# Shaping a minibinder around a tryptophan

A tryptophan sits on one of the target's helices, in a site lined with both nonpolar and charged residues. The target is a predicted hydrocarbon binding protein from Desemzia that contains a 4VR domain, and the binder is a 76-residue minibinder. All structures and binding outcomes here are computed, and none comes from an assay.

Target sequence: MKSLKKKLKPEEFNSALIDTPVNLFGHELIRTELLTNLLGKDAEAILYWAGKELARNHPLTSYEEVVQFFEQASFGTLDRTKEKRSSSTYSLYGKLIDLRLSQKEPVFSLEAGFLAEQMQQINGVYAEAYAEVIKNKTVLITLKWDNKDLVEMNQNN

Starting binder: MLYIIRLPIKEEERSLSRKRLVRFFLRNYEFDMFLYLFSKGVSDDEIFKVQRAIQRGRFRYYVKDNIVELEVYVPD

The predicted pose of the binder on its target:
Amino acid sequence: MKSLKKKLKPEEFNSALIDTPVNLFGHELIRTELLTNLLGKDAEAILYWAGKELARNHPLTSYEEVVQFFEQASFGTLDRTKEKRSSSTYSLYGKLIDLRLSQKEPVFSLEAGFLAEQMQQINGVYAEAYAEVIKNKTVLITLKWDNKDLVEMNQNN
Amino acid sequence: MLYIIRLPIKEEERSLSRKRLVRFFLRNYEFDMFLYLFSKGVSDDEIFKVQRAIQRGRFRYYVKDNIVELEVYVPD
């Protein structure tokens, strides 16, 4: 008799993955070495927009959920260090981040694009971000927005 | 500047209302749009302007044979 196997819903699939450890080496082969070689000189631009797309597929409702996602996805530990009227600064750190910073020209635009899109959705205003490596020790992500620049699809209708 | 973008859509996506189709397109096709324009040599900065124009409703679109064509106006 054929088994009555049920396909997992997306949220059940994600939950199963979150609890399953993998070797960091394999993770980094895909995230940094493979992607960098495939994308070449365009990696920074392409990964930023890819990060925005990834965020749209994993919508979050609060900054706290964004921080949790960063941990679960191995993006790193995210900490908001400054907040101004139309910008915020975030520190991105952790063991994985330290390892990447030991390499030549690491790219963090994926994380910046993800953050920009999530915060845009959460706050309802258009936002952009960029990541920068300060003195090869610190990754900062700067989020900028204009409070009058409302996302049309988040307006009343 | 006028940007013309042609992307395939699935049969079920032909029936969405215009407002829902725009939301669906931006959510699901933004990266495809980026890749299309980027492959044409459009700068990352200009692609940001195209995305903004779409979010601000400065475009027309029509569907023919499971192809959506966006005509997006970006002021200089």

The binder's second and third helices face that tryptophan, Trp49. Each round changes the template, meaning the best binder so far, and is judged against it.

## Round 1

Problem: Compared with the template, does E30I improve predicted binding?

Solution: No, it declines. Binder Glu30 rests against target Trp49 and forms a salt bridge with Arg56. Isoleucine cannot make that bridge, which may be why the variant has no reliable pose.

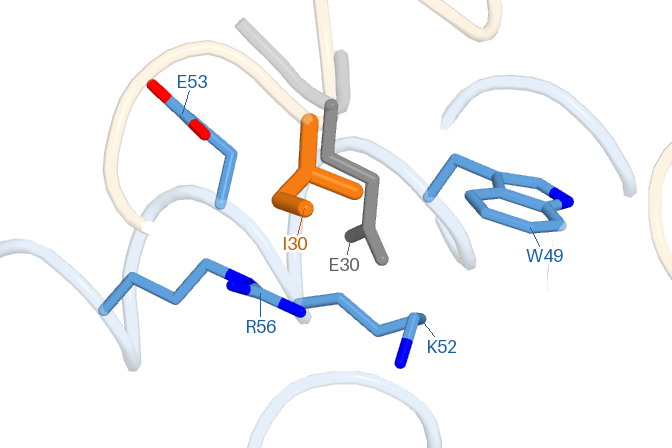
E30I is laid onto the earlier pose near target Trp49 and Arg56, with the old side chain gray, the new one orange and target residues blue. Dashes in these pictures mark polar contacts in a single prediction; the text follows the consensus of the predictions, so the two can differ.

## Round 2

Problem: Consider I47L. Does it raise, lower or preserve predicted binding?

Solution: It lowers it. Binder Ile47 lies against target Trp49, while the leucine variant cannot be placed with confidence. Both side chains are nonpolar and equal in size, so shape may matter.

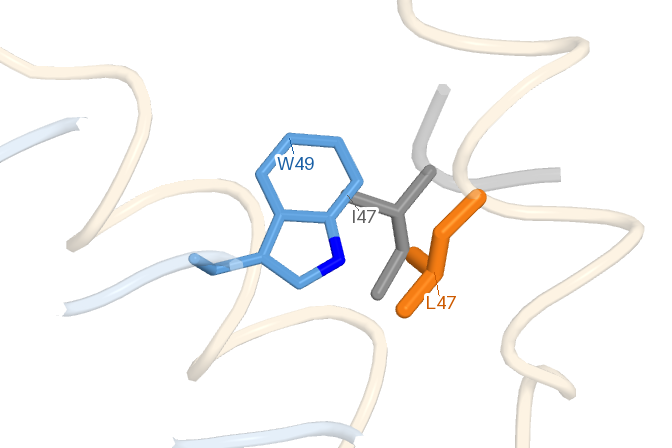
I47L is shown beside target Trp49.

## Round 3

Problem: Does F24Y cost anything in predicted binding?

Solution: No, it gains, and F24Y enters the template. Neither ring, on the binder's second helix, keeps steady contact with the target. Binder Arg52 switches its salt bridge from target Asp149 to Glu128, so the effect may be indirect.

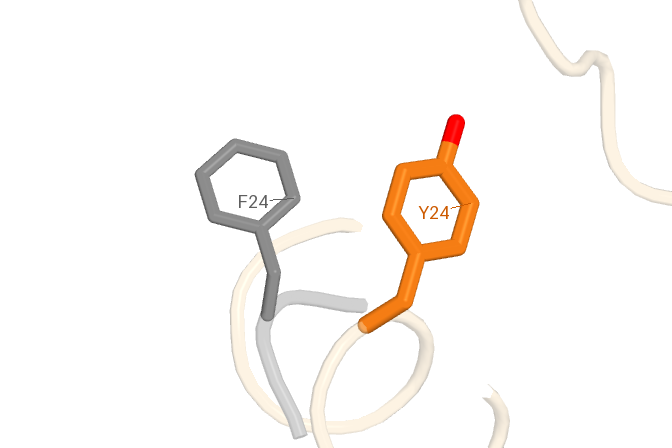
F24Y is shown with no target residue close enough to draw.

## Round 4

Problem: Does F31E help or harm modelled binding?

Solution: It harms it greatly. Binder Phe31 covers target Trp49, Ala50 and Glu53, and no dependable pose emerges with glutamate. Losing the ring and bringing an acid near Glu53 could both contribute.

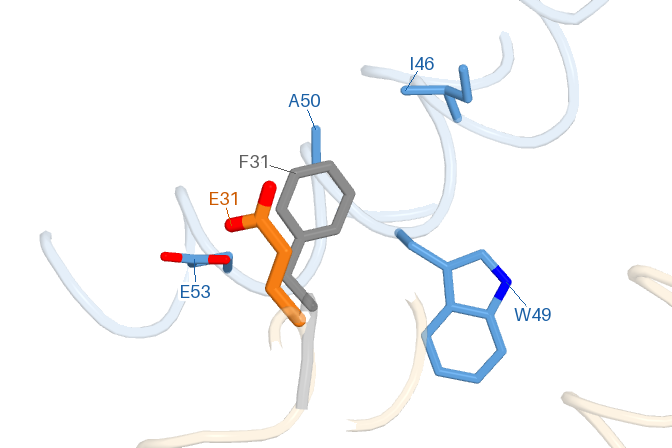
F31E is laid onto the earlier pose near target Trp49, Ala50 and Glu53.

## Round 5

Problem: With F31R swapped in, is the binder expected to hold the target any differently?

Solution: Yes, its predicted hold is far weaker. Arginine could in principle pair with target Glu53, yet the pose is again uncertain. Since both charges fare badly, the loss of binder Phe31's nonpolar ring is the likelier cause.

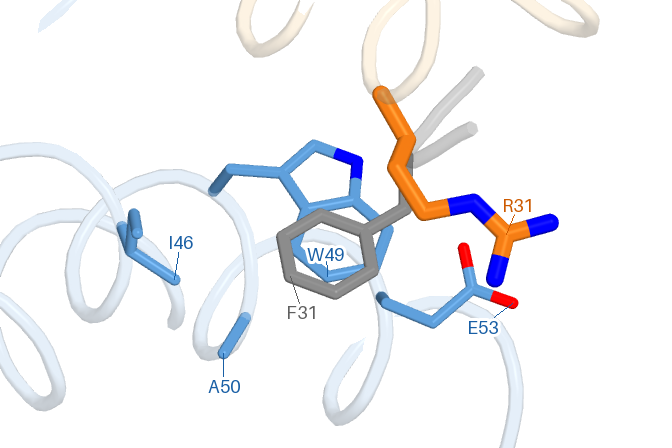
F31R is shown near target Trp49, Ala50 and Glu53.

## Round 6

Problem: Is predicted binding lower or higher after V22I?

Solution: Higher, and V22I is kept. Neither valine nor the larger isoleucine, on the binder's second helix, touches the target consistently. The contacts do not explain this gain.

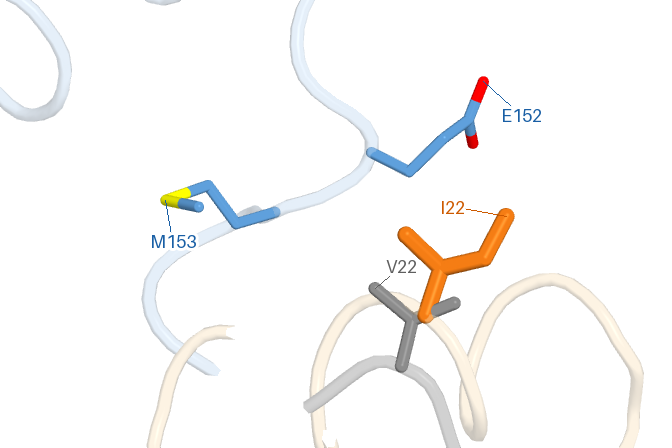
V22I is shown with target Glu152 and Met153.

## Round 7

Problem: Do F31S and Q51E together improve predicted binding over the template?

Solution: No, it declines sharply, and the pose is unresolved. Binder Phe31 gives up its ring beside target Trp49, while binder Gln51, which touches target Trp49 and Tyr126, becomes charged. The result fits the earlier losses at position 31, but the two changes cannot be separated.

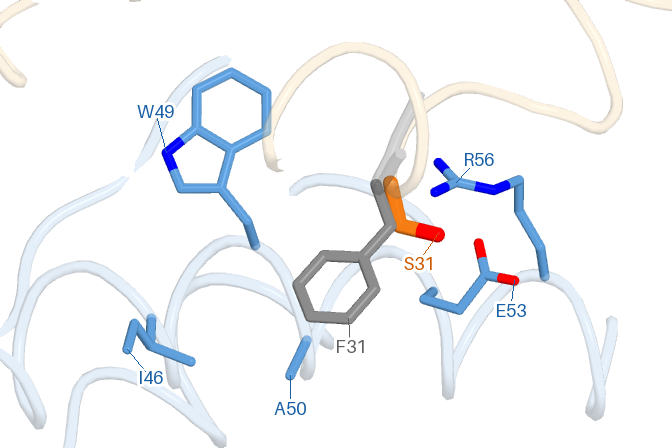
F31S is laid onto the earlier pose near target Trp49, Ala50 and Glu53.

## Round 8

Problem: Consider L26I. Does it raise, lower or preserve computed binding?

Solution: It lowers it greatly. Either side chain only grazes target Arg56. Elsewhere, binder Lys19 and Arg52 gain salt bridges, while binder Asp44 leaves target Ala45 and binder Gln55 loses a hydrogen bond to target Leu150's backbone. Isoleucine branches close to the backbone and may disturb the helix, but the contacts give no clear cause.

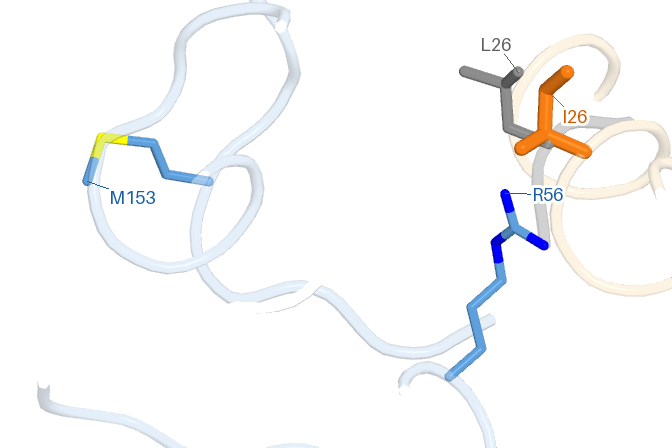
L26I is shown with target Arg56 and Met153.

## Round 9

Problem: Does D44N cost anything in predicted binding?

Solution: No, it gains a great deal, and D44N joins the template. Like aspartate, binder Asn44 touches target Ala45 and hydrogen-bonds to Trp49. Binder Arg52 also settles against target Glu128. A neutral amide plausibly keeps the hydrogen bond while sparing this acid-rich site another negative charge.

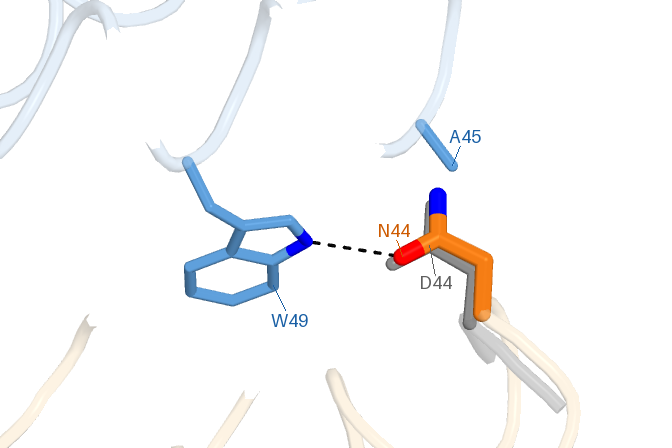
D44N is shown beside target Ala45 and Trp49.

## Round 10

Problem: Does E30A help or harm modelled binding?

Solution: It harms it badly. In this template, binder Glu30 touches target Trp49 and forms salt bridges with Lys52 and Arg56, whereas alanine merely brushes Arg56. Binder Arg52 also trades target Glu128 for Asp149. The two bridges apparently outweigh any repulsion from nearby target Glu117.

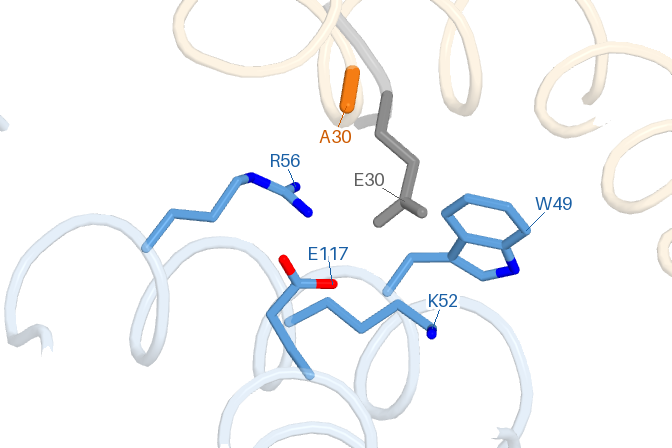
E30A is shown with target Trp49, Lys52, Arg56 and Glu117.

## Round 11

Problem: With R23K and N44S swapped in, is the binder expected to hold on any differently?

Solution: Yes, it loses much of its predicted hold. Binder Arg23 lies against target Glu152 and Asn154, but lysine scarcely reaches Glu152. Binder Ser44 keeps the hydrogen bond to target Trp49 and loses contact with Ala45. Either smaller side chain could be responsible.

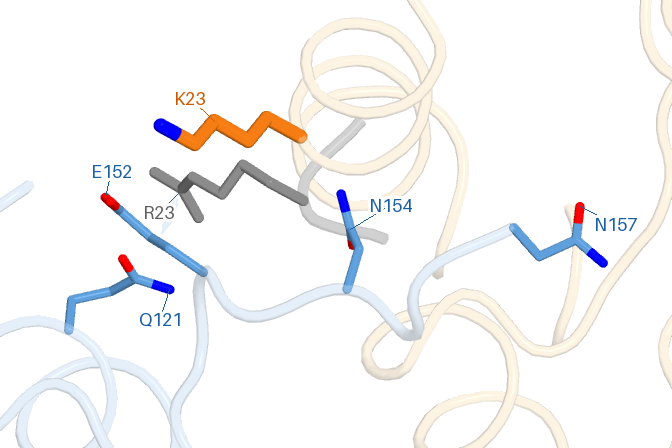
R23K is shown near target Glu152 and Asn154.

## Round 12

Problem: Is predicted binding lower or higher after Q55L?

Solution: Neither, it is essentially the same, and the template keeps Gln55. Leucine still meets target Tyr126 and exchanges a hydrogen bond to Leu150's backbone for contact with Asp149. The trade appears roughly even.

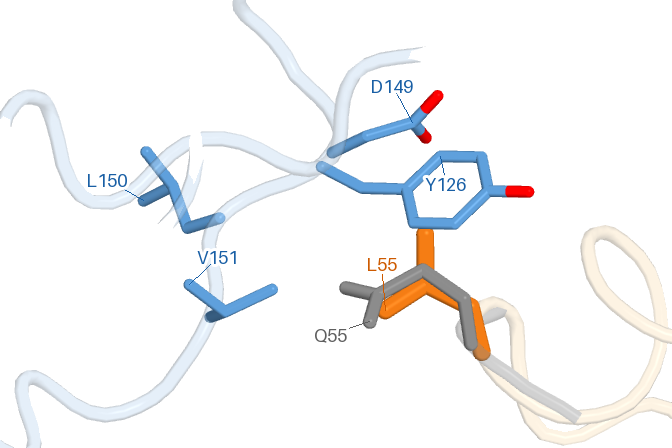
Q55L is shown with target Tyr126, Asp149 and Leu150.

## Round 13

Problem: Compared with the template, does F38L improve predicted binding?

Solution: No, it is on a par, and binder Phe38 stays. Leucine retains contact with target Asp42 and Ile46 but not Ala45. A smaller nonpolar side chain seems sufficient at this end of the patch.

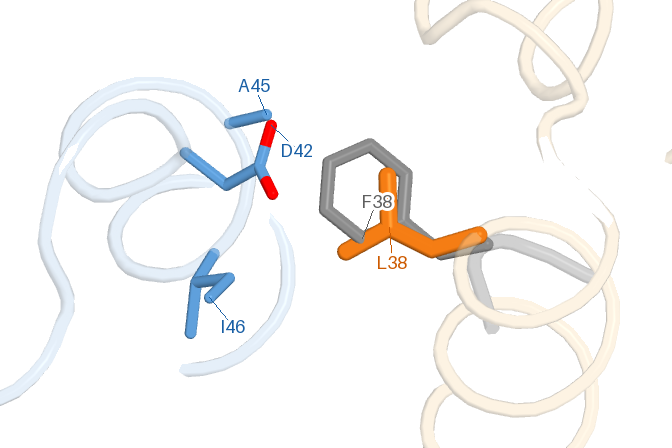
F38L is shown beside target Asp42, Ala45 and Ile46.

## Round 14

Problem: Consider E30D with F48M. Does the pair raise, lower or preserve computed binding?

Solution: It lowers it greatly. The shorter binder Asp30 keeps the salt bridge to target Arg56 but loses the one to Lys52. Binder Met48 still touches target Tyr48 and Glu128, but lacks phenylalanine's contact with Trp49. New contacts from binder Met33 and Gln51 apparently do not compensate, and neither change can be blamed alone.

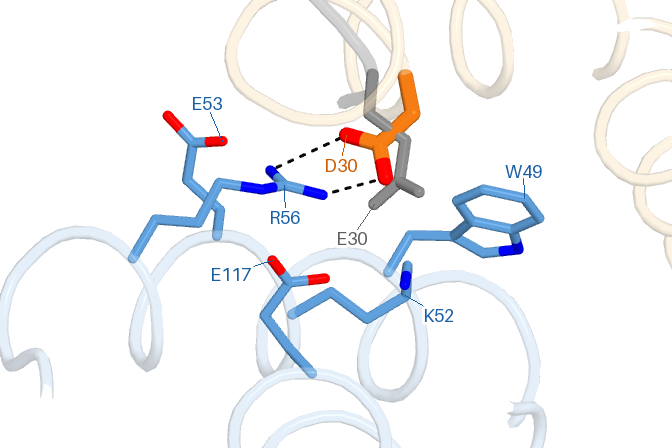
E30D is shown with target Trp49, Lys52 and Arg56.

## Round 15

Problem: Does I47K cost anything in predicted binding?

Solution: Yes, a great deal is lost. A charged, flexible side chain replaces binder Ile47 against target Trp49, and no trustworthy pose results. Since leucine also does worse, this spot seems to need isoleucine's shape as well as its nonpolar character.

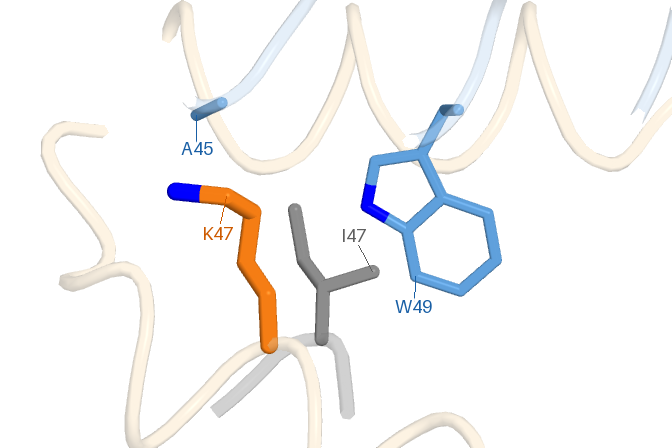
I47K is shown near target Ala45 and Trp49.

## Round 16

Problem: Does F34M help or harm modelled binding?

Solution: It harms it severely. Binder Phe34 spans target Ala45, Ile46 and Trp49, while methionine reaches only the last two. Binder Leu26 and Phe31 each gain a contact, but a flexible chain probably fills this space less well than a broad ring.

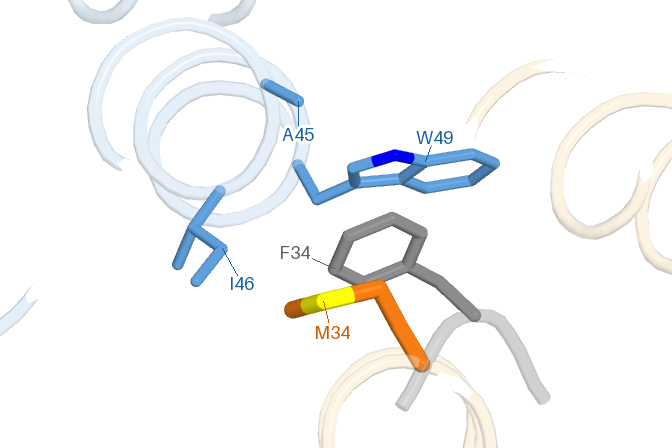
F34M is shown beside target Ala45, Ile46 and Trp49.

## Round 17

Problem: With S17G and Q51V swapped in, is the binder expected to hold on any differently?

Solution: Yes, its predicted hold improves, and both changes are kept. Binder position 17 lies in a loop, with no lasting target contact before or after. Binder Val51 meets target Trp49 as glutamine does, but with a wholly nonpolar side chain. Binder Leu26 gains contact with target Tyr126, while binder Arg23 and Gln55 each lose an interaction. Valine may suit the tryptophan better, although neither change is tested alone.

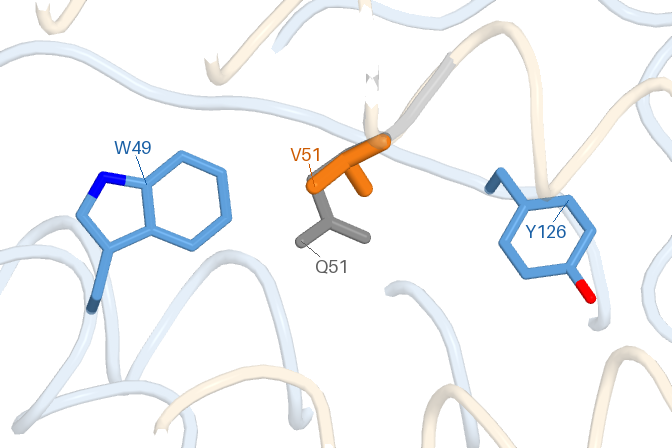
Q51V is shown with target Trp49 and Tyr126.

## The best design

The final template carries S17G, V22I, F24Y, D44N and Q51V. Its predicted binding is far better than the start's, and its modelled interface is confident.

Final binder: MLYIIRLPIKEEERSLGRKRLIRYFLRNYEFDMFLYLFSKGVSNDEIFKVVRAIQRGRFRYYVKDNIVELEVYVPD

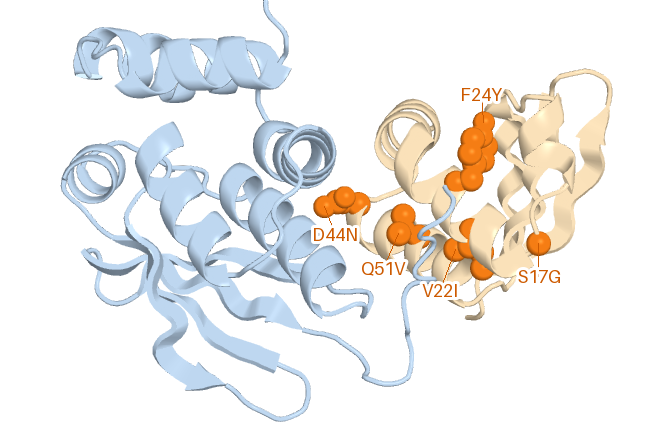
The whole final complex shows the target in pale blue, the binder in pale orange and the side chains that differ from the start as orange spheres.

## What this target wants

The predictions favor a close, largely nonpolar enclosure of target Trp49, with phenylalanine at binder positions 31 and 34 and isoleucine at 47. Binder Phe48 and Val51 complete it, though their roles are not isolated. Around this core, they favor a neutral asparagine at binder position 44, hydrogen-bonded to Trp49, and a glutamate at 30 that reaches both target Lys52 and Arg56.

Binder positions 38 and 55 tolerate leucine, while Ile22 and Tyr24 improve predicted binding without steady target contact. The predictions argue against charge at binder positions 31, 44 and 47, and against removing the acid at 30. Even the mild-looking changes I47L, L26I and F34M lower predicted binding, so similar chemistry is no guarantee of a similar fit.